# Substitutions in a minibinder against adenosylcobinamide kinase

The target was bacterial adenosylcobinamide kinase.

Target sequence: MKRGKFYFIFGGARSGKSSFAEKLASSLGGRVTYIATAEALDEEMVARIKEHQKRRPASWKTIEEPYRVAELLEEIGQEEGVILVDCLTLLLTNLYYKEASEQESSICLNHVLSEIKRLAKAAKECRADVLIVSNEVGLGVVPDYPDGRIFRDLTGWANQIMTAEADKAYFLISGMPLDIKALRADPEV

Starting binder sequence: MSTAEAFGRVEFAEDPEFLELFLKFLKKVPEKKHAQFFKDAIFIANHEDDVEEMLRNSAERALRQ

Structure prediction before any mutation:
């Protein structure tokens, strides 16, 4: 029984990561399901979101899921096809703020990371090909504030979890995708 | 500073023009709405379409709620 490939695509603002992920999803063939992690907002934002959706092929299915992405993949990923999750950064933020309203910060981080590990496992085990898009924030200025450090660490840890499980990890620099797993140095080499 | 400001300074650090806009409009947003405004800002930054207008509209929406 053949599983699909898990692609992790990440980079900074204006890196071209979303455009690359959409092109890769189209090139894989089959039916594409786009998972939007953003929540619906006001009428003006909804209209702008719909204009951006028109840039995607009309054949793509869109599912809005701000929170339970791992469960969604477990449900819909057992058929051949392509799933594009846009994006992990919003998912992390959604989960963090939901948990922070209910629990202490340290417990919140553990629960968020547990959900990210579940998502990475689901993406790896899908019969569908799975693409997950995220932001890279570790190359920026180190903030002096505890909350900024929390966000940087959470995003960094989540990206490490995804990279570890992904079959391919593409880091976007200036519109150029680098296959960083093909370039990785092994400690024993 | 608020959690959202701290998160934004990390998330948008590599786009100083967007960060400046984010911080400008964040000052107008009630603190209880900062989390939603930051999430809106992530979406807006990823789509790079009329970013100042979209940030303004998000901040105004937060004020109405």
């Amino acid at each position: 029984m053949k599983r699909g490939k898990f692609y992790f695509i990440f980079g900074g603002a204006r890196s071209g990561k979303s455009s690359f992920a959409e092109k890769l999803a189209s090139s894989l063939g089959g039916r594409v399901t786009y998972i939007a992690t953003a929540e619906a907002l006001d009428e003006e934002m909804v209209a702008r979101i719909k204009e951006h959706q028109k840039r995607r092929p009309a054949s793509w299915k869109t599912i809005e899921e701000p929170y339970r992405v791992a469960e969604l993949l477990e449900e819909i990923g057992q058929e051949e096809g392509v799933i594009l999750v846009d994006c992990l950064t919003l998912l992390l933020t959604n989960l963090y703020y939901k948990e922070a309203s209910e629990q202490e910060s340290s417990i919140c981080l553990n629960h968020v990371l547990s959900e990210i590990k579940r998502l990475a496992k689901a993406a790896k085990e899908c019969r569908a090909d799975v693409l997950i898009v995220s932001n890279e924030v570790g190359l920026g200025v180190v903030p002096d504030y505890p909350d900024g450090r929390i966000f940087r660490d959470l995003t960094g840890w989540a990206n490490q979890i995804m990279t570890a499980e992904a079959d391919k990890a593409y880091f976007l620099i200036s519109g150029m995708p680098l296959d960083i797993k093909a370039l990785r140095a092994d400690p024993e080499v | 500073m608020s959690t959202a400001e701290a998160f934004g300074r990390v998330e948008f650090a590599e786009d100083p023009e967007f960060l400046e806009l984010f911080l400008k409009f964040l000052k107008k947003v009630p603190e209880k709405k900062h989390a939603q405004f930051f999430k809106d800002a992530i979406f807006i930054a990823n789509h790079e379409d009329d970013v100042e207008e979209m940030l303004r509209n998000s901040a105004e929406r937060a004020l109405r709620q």

All structures and effects on binding described here were computed, not measured in experiments.

## K39→Y

With K39→Y, in its third helix, the binder was predicted to bind far more weakly. Tyrosine preserved lysine's hydrogen bond to target N94 and reached target L41, but binder E11 and F38 lost their packing against target F151, as did binder F43 against target A38. The rigid ring probably disturbed a fit that the flexible lysine allowed. The starting sequence remained the working design.

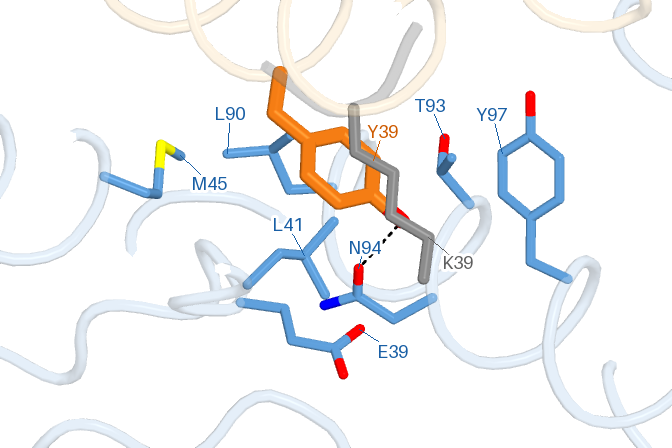
K39→Y near target L41, L90, T93, N94 and Y97, with the old side chain gray, the new one orange and target residues blue. Only one of the repeated predictions is pictured each time, with dashes for its possible hydrogen bonds; a bond that most other predictions lack is treated as absent in the text.

## R61→S

The modelled interface improved with R61→S, in the fourth helix. Arginine had formed a salt bridge with target D42, whereas serine only grazed target D42 and E44. Binder Q36, however, gained a hydrogen bond to D42, suggesting that a smaller side chain let this acidic stretch settle differently against the binder. S61 was carried forward.

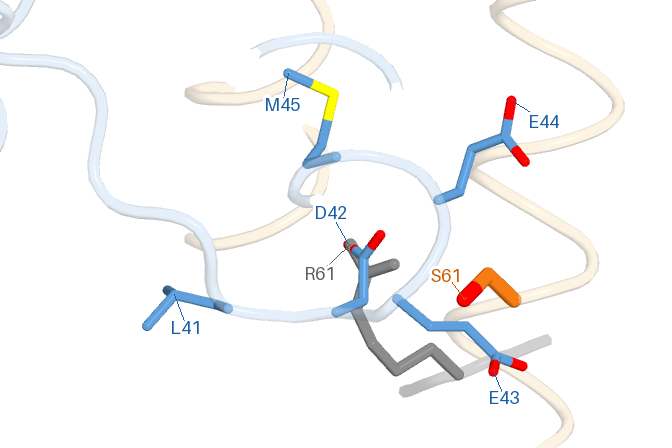
R61→S beside target D42, E43 and E44.

## H47→N

The third-helix substitution H47→N left predicted binding essentially unchanged. Like histidine, asparagine lay against target H52. It also hydrogen-bonded to that residue and, through its backbone, to target R55, but these additions brought no evident advantage. H47 was retained.

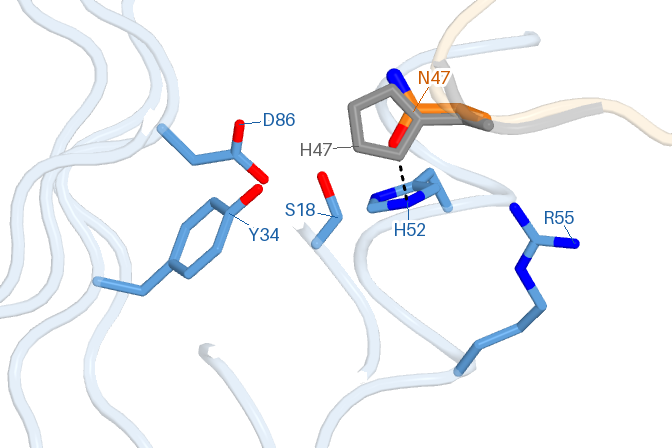
H47→N with target H52, R55 and D86.

## F12→L

The modelled interface deteriorated when F12→L was made in the first helix. Both side chains made only marginal contact with target A13, so the local contacts did not explain the result. Elsewhere, binder D15 came to rest against target R14, and binder Q36 lost its hydrogen bond to target D42. The working design kept F12.

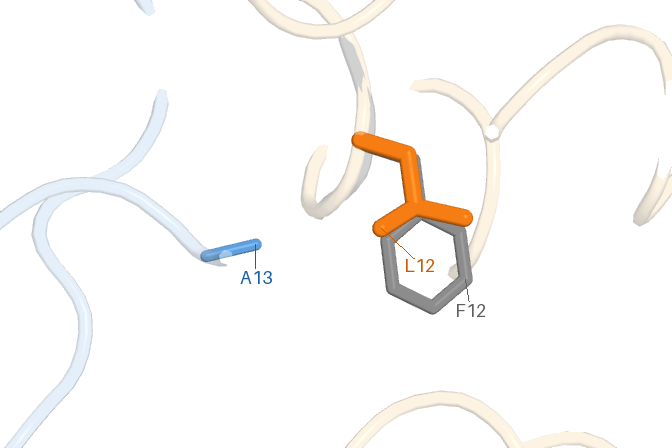
F12→L next to target A13.

## D15→A

D15→A, in the loop after the first helix, made little difference to the modelled interface. The salt bridge to target R14 gave way to alanine packing against target A13 and R14, while the backbones of binder A45 and E48 gained hydrogen bonds to that arginine. These contacts may have offset the lost charge pair. The substitution was not adopted.

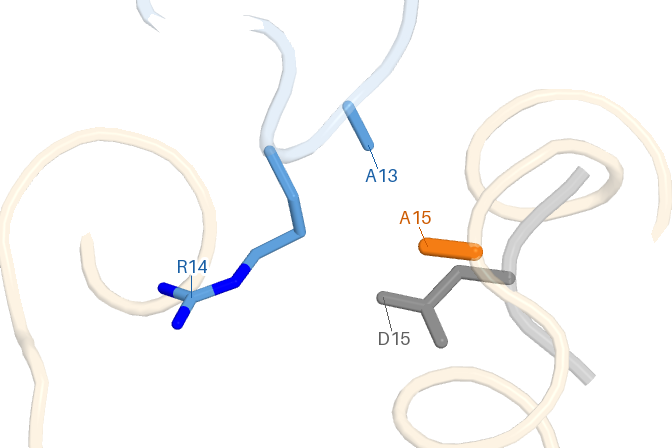
D15→A alongside target A13 and R14.

## E11→L

After E11→L, in the first helix, the binder was predicted to bind more tightly. Leucine gave up glutamate's hydrogen bond to target N135 but still lay against target N135 and F151, and now reached target T89. A nonpolar side chain plausibly suited this site better than a carboxylate, which is costly to bury. L11 joined the working design, although binder Q36 lost its hydrogen bond to target D42.

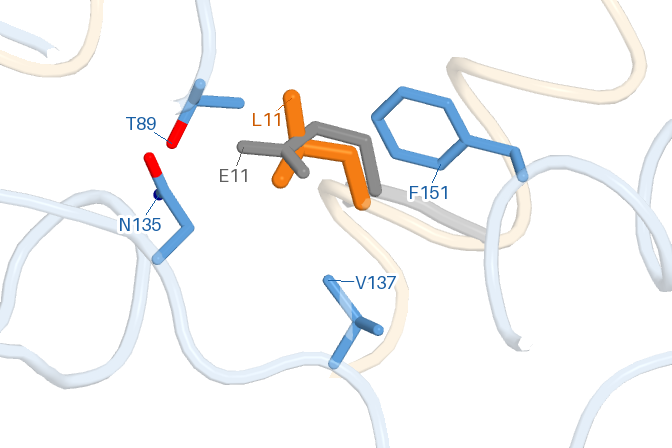
E11→L among target T89, N135, V137 and F151.

## A4→I

Weaker binding was predicted for A4→I, near the start of the first helix. Isoleucine pressed against target Y97, which alanine had scarcely reached, but binder T3 lost its packing on that tyrosine and binder I42 drew away from target T93. The added bulk apparently displaced existing contacts, and A4 stayed.

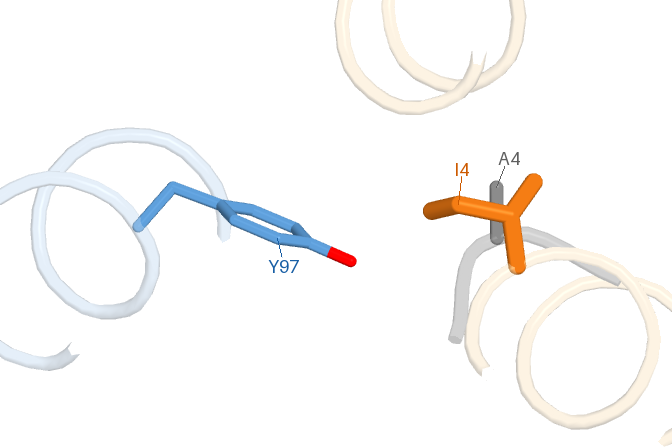
A4→I beside target Y97.

## E14→I

The loop substitution E14→I had no appreciable effect on predicted binding. Glutamate had rested against target L139 and G140, hydrogen-bonding to the latter's backbone; isoleucine touched target G12 instead. New hydrogen bonds from binder Q36, E48 and S58 to target D42, R14 and R48, respectively, may have compensated. The working design was unchanged.

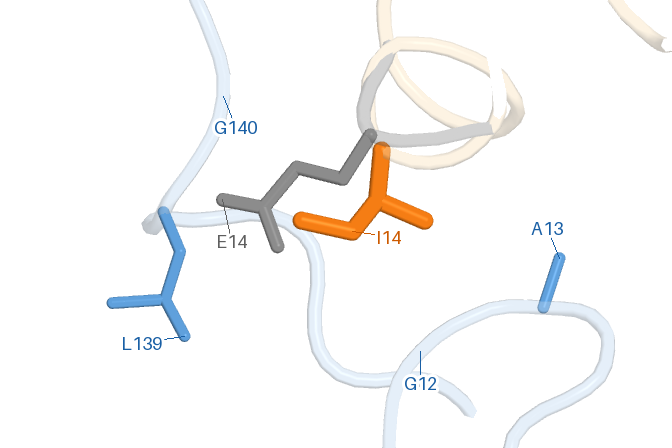
E14→I near target G12, L139 and G140.

## I42→D

With I42→D, in the third helix, the modelled interface deteriorated sharply. Isoleucine had covered target T89, L90 and T93, of which aspartate retained only L90. Binder F38 also lost contact with target F151, and binder F43 with target H52. A short, charged side chain was probably a poor match for the methyl groups along this target helix. I42 was kept.

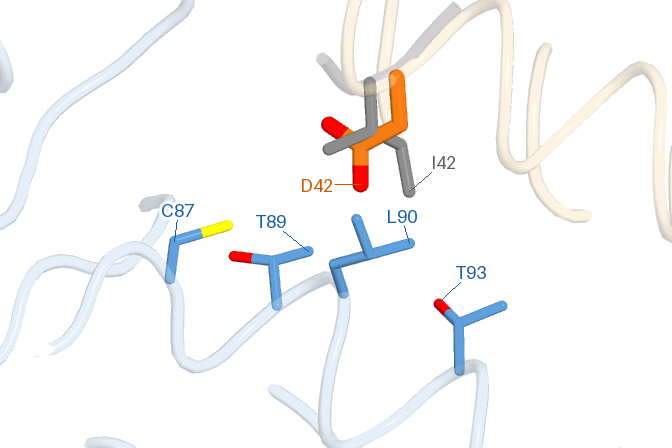
I42→D facing target T89, L90 and T93.

## F38→N

One helical turn away, F38→N gave a binder predicted to bind much more weakly. The phenyl ring had spanned target T93 and F151, whereas asparagine turned to target Y97 and hydrogen-bonded to it. Binder L11 also lost contact with target T89. The polar contact evidently could not replace the nonpolar packing, and the substitution was discarded.

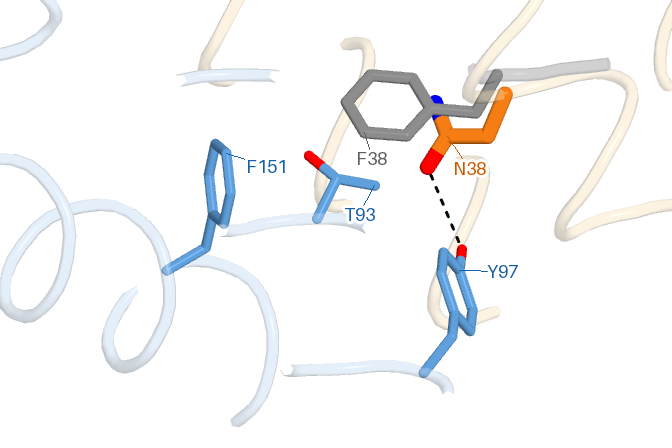
F38→N with target T93, Y97 and F151.

## E14→G

Predicted binding stayed about level with E14→G. Glycine made no persistent contact with the target, giving up glutamate's interactions with target L139 and G140, and nothing was gained elsewhere. Those interactions therefore seemed to contribute little. E14 remained in place.

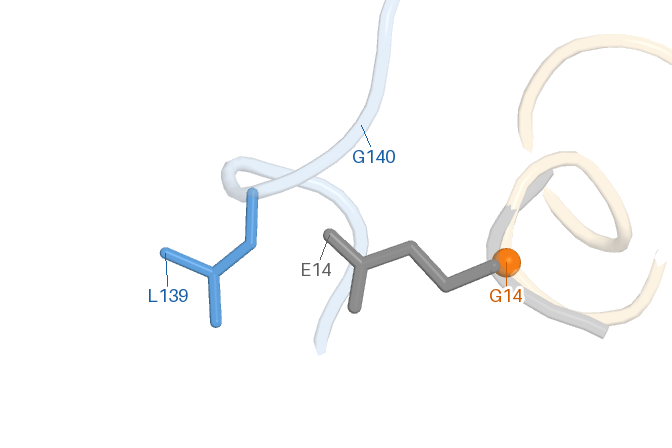
E14→G beside target L139 and G140.

## E14→Y

E14→Y neither improved nor worsened the modelled interface appreciably. Tyrosine spread across target G12, E136, V137 and L139 and hydrogen-bonded to the L139 backbone. Since glutamate, isoleucine, glycine and tyrosine all fared alike, this loop position appeared tolerant of very different side chains. The step was not carried forward.

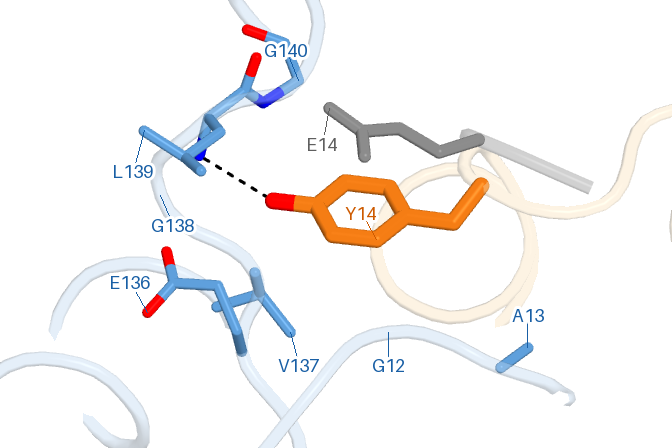
E14→Y among target G12, E136, V137 and L139.

## A62→I

Tighter binding was predicted for A62→I, in the fourth helix. Alanine had made no lasting contact with the target, whereas isoleucine leaned on target D42. Binder Q36 gained hydrogen bonds to D42 and the backbone of target L41, and binder S61 to the backbone of target E44. The larger side chain may have steadied this region enough for the polar groups to pair. I62 entered the working design.

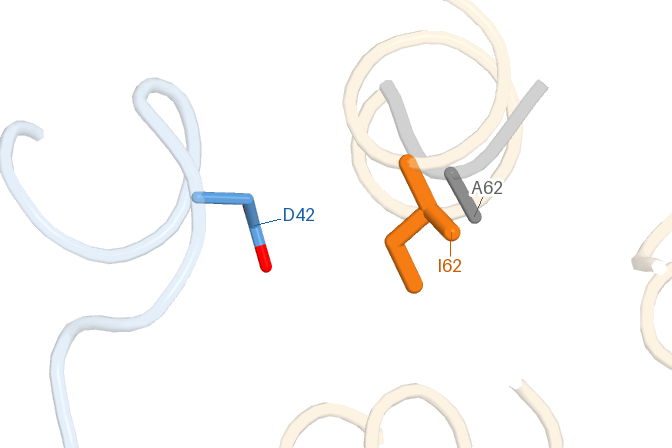
A62→I next to target D42.

## F38→S

The modelled interface deteriorated with F38→S. Serine abandoned the ring's contacts with target T93 and F151 and merely brushed target Y97, while binder I42 lost its packing on target T89. Binder E48 also switched its salt bridge from target R55 to R48. As with asparagine, a small polar residue seemed unable to fill the ring's place, so F38 was retained.

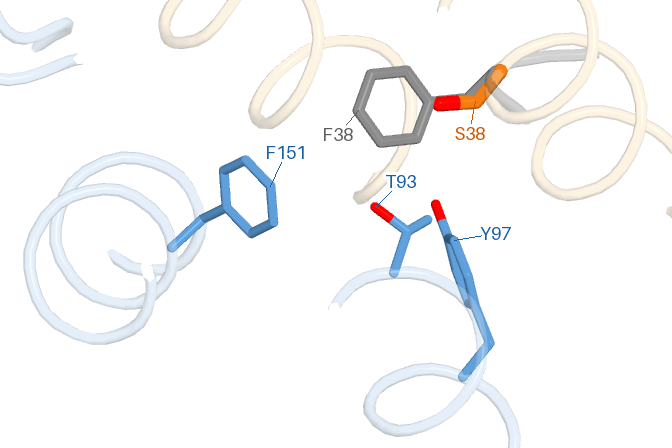
F38→S near target T93, Y97 and F151.

## N57→Y

A binder carrying N57→Y, in the fourth helix, was predicted to bind more weakly. Both residues lay against target E44, so the direct contact offered no explanation. Farther off, binder H47 and E48 lost their polar links to target R55, and binder E14 its packing on target L139, hinting that the ring shifted the binder. The working design kept N57.

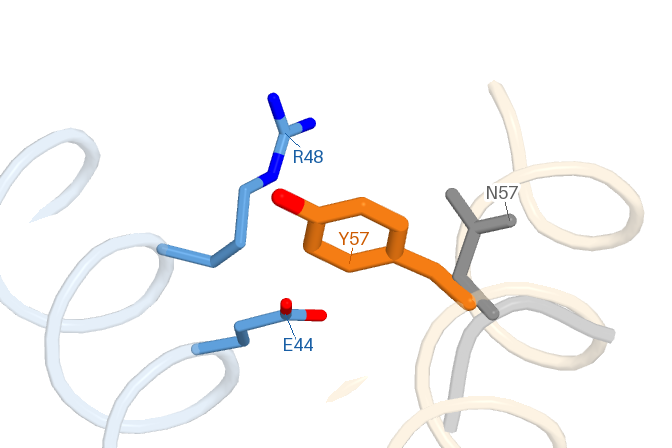
N57→Y alongside target E44 and R48.

## F43→M

F43→M, in the third helix, left the modelled interface about as favorable as before. Methionine maintained contact with target R48, I49 and H52 but not A38 or M45, although binder I44 now reached the latter. A flexible nonpolar chain could apparently stand in for the ring. The substitution was not taken up.

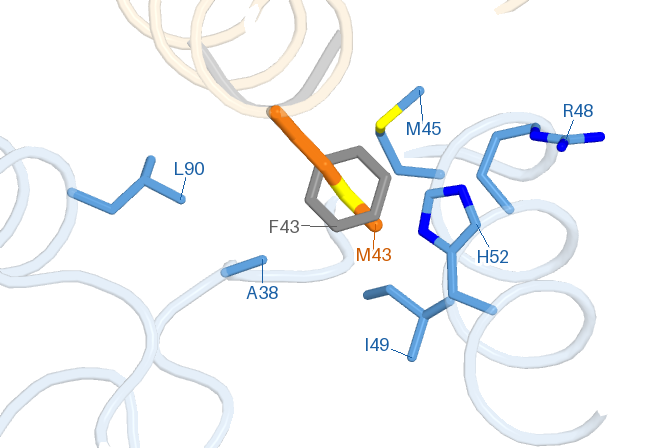
F43→M among target A38, M45, R48, I49 and H52.

## The final design and the target's preferences

The best design overall combined E11→L, R61→S and A62→I. It was predicted to bind far more tightly than the starting binder, and its interface was modelled with confidence.

Final binder sequence: MSTAEAFGRVLFAEDPEFLELFLKFLKKVPEKKHAQFFKDAIFIANHEDDVEEMLRNSAESILRQ

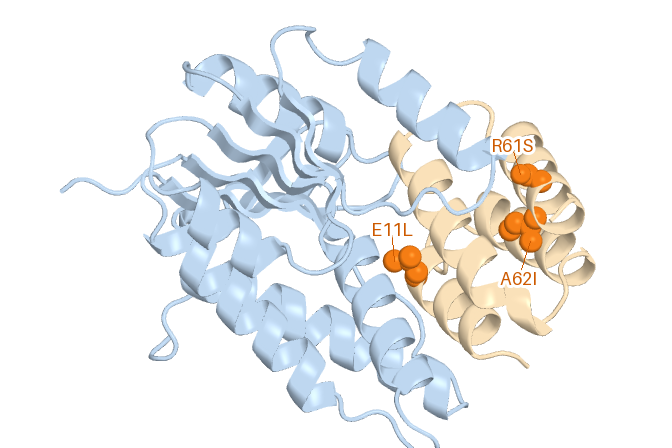
The final complex, with the target pale blue, the binder pale orange and the side chains that differ from the start as orange spheres.

The predictions favored a largely nonpolar core formed by the binder's first and third helices. Leucine at position 11, phenylalanine at 38 and isoleucine at 42 together covered target T89, L90, T93 and F151. Binder F7 and V10 extended this patch, although neither was varied. Position 39 was better served by lysine than by tyrosine, while position 43 accepted either phenylalanine or methionine against target R48, I49 and H52.

Beside the target's acidic stretch from D42 to E44, the models preferred a small polar serine at binder position 61 to a salt-bridging arginine, and isoleucine to alanine at 62. Binder positions 14, 15 and 47 tolerated the replacements tried without benefiting from them. The changes to avoid, by these predictions, were small polar residues at 38, aspartate at 42, leucine in place of the ring at 12, and the bulkier side chains tried at 4, 39 and 57, each of which came with a loss of contacts elsewhere.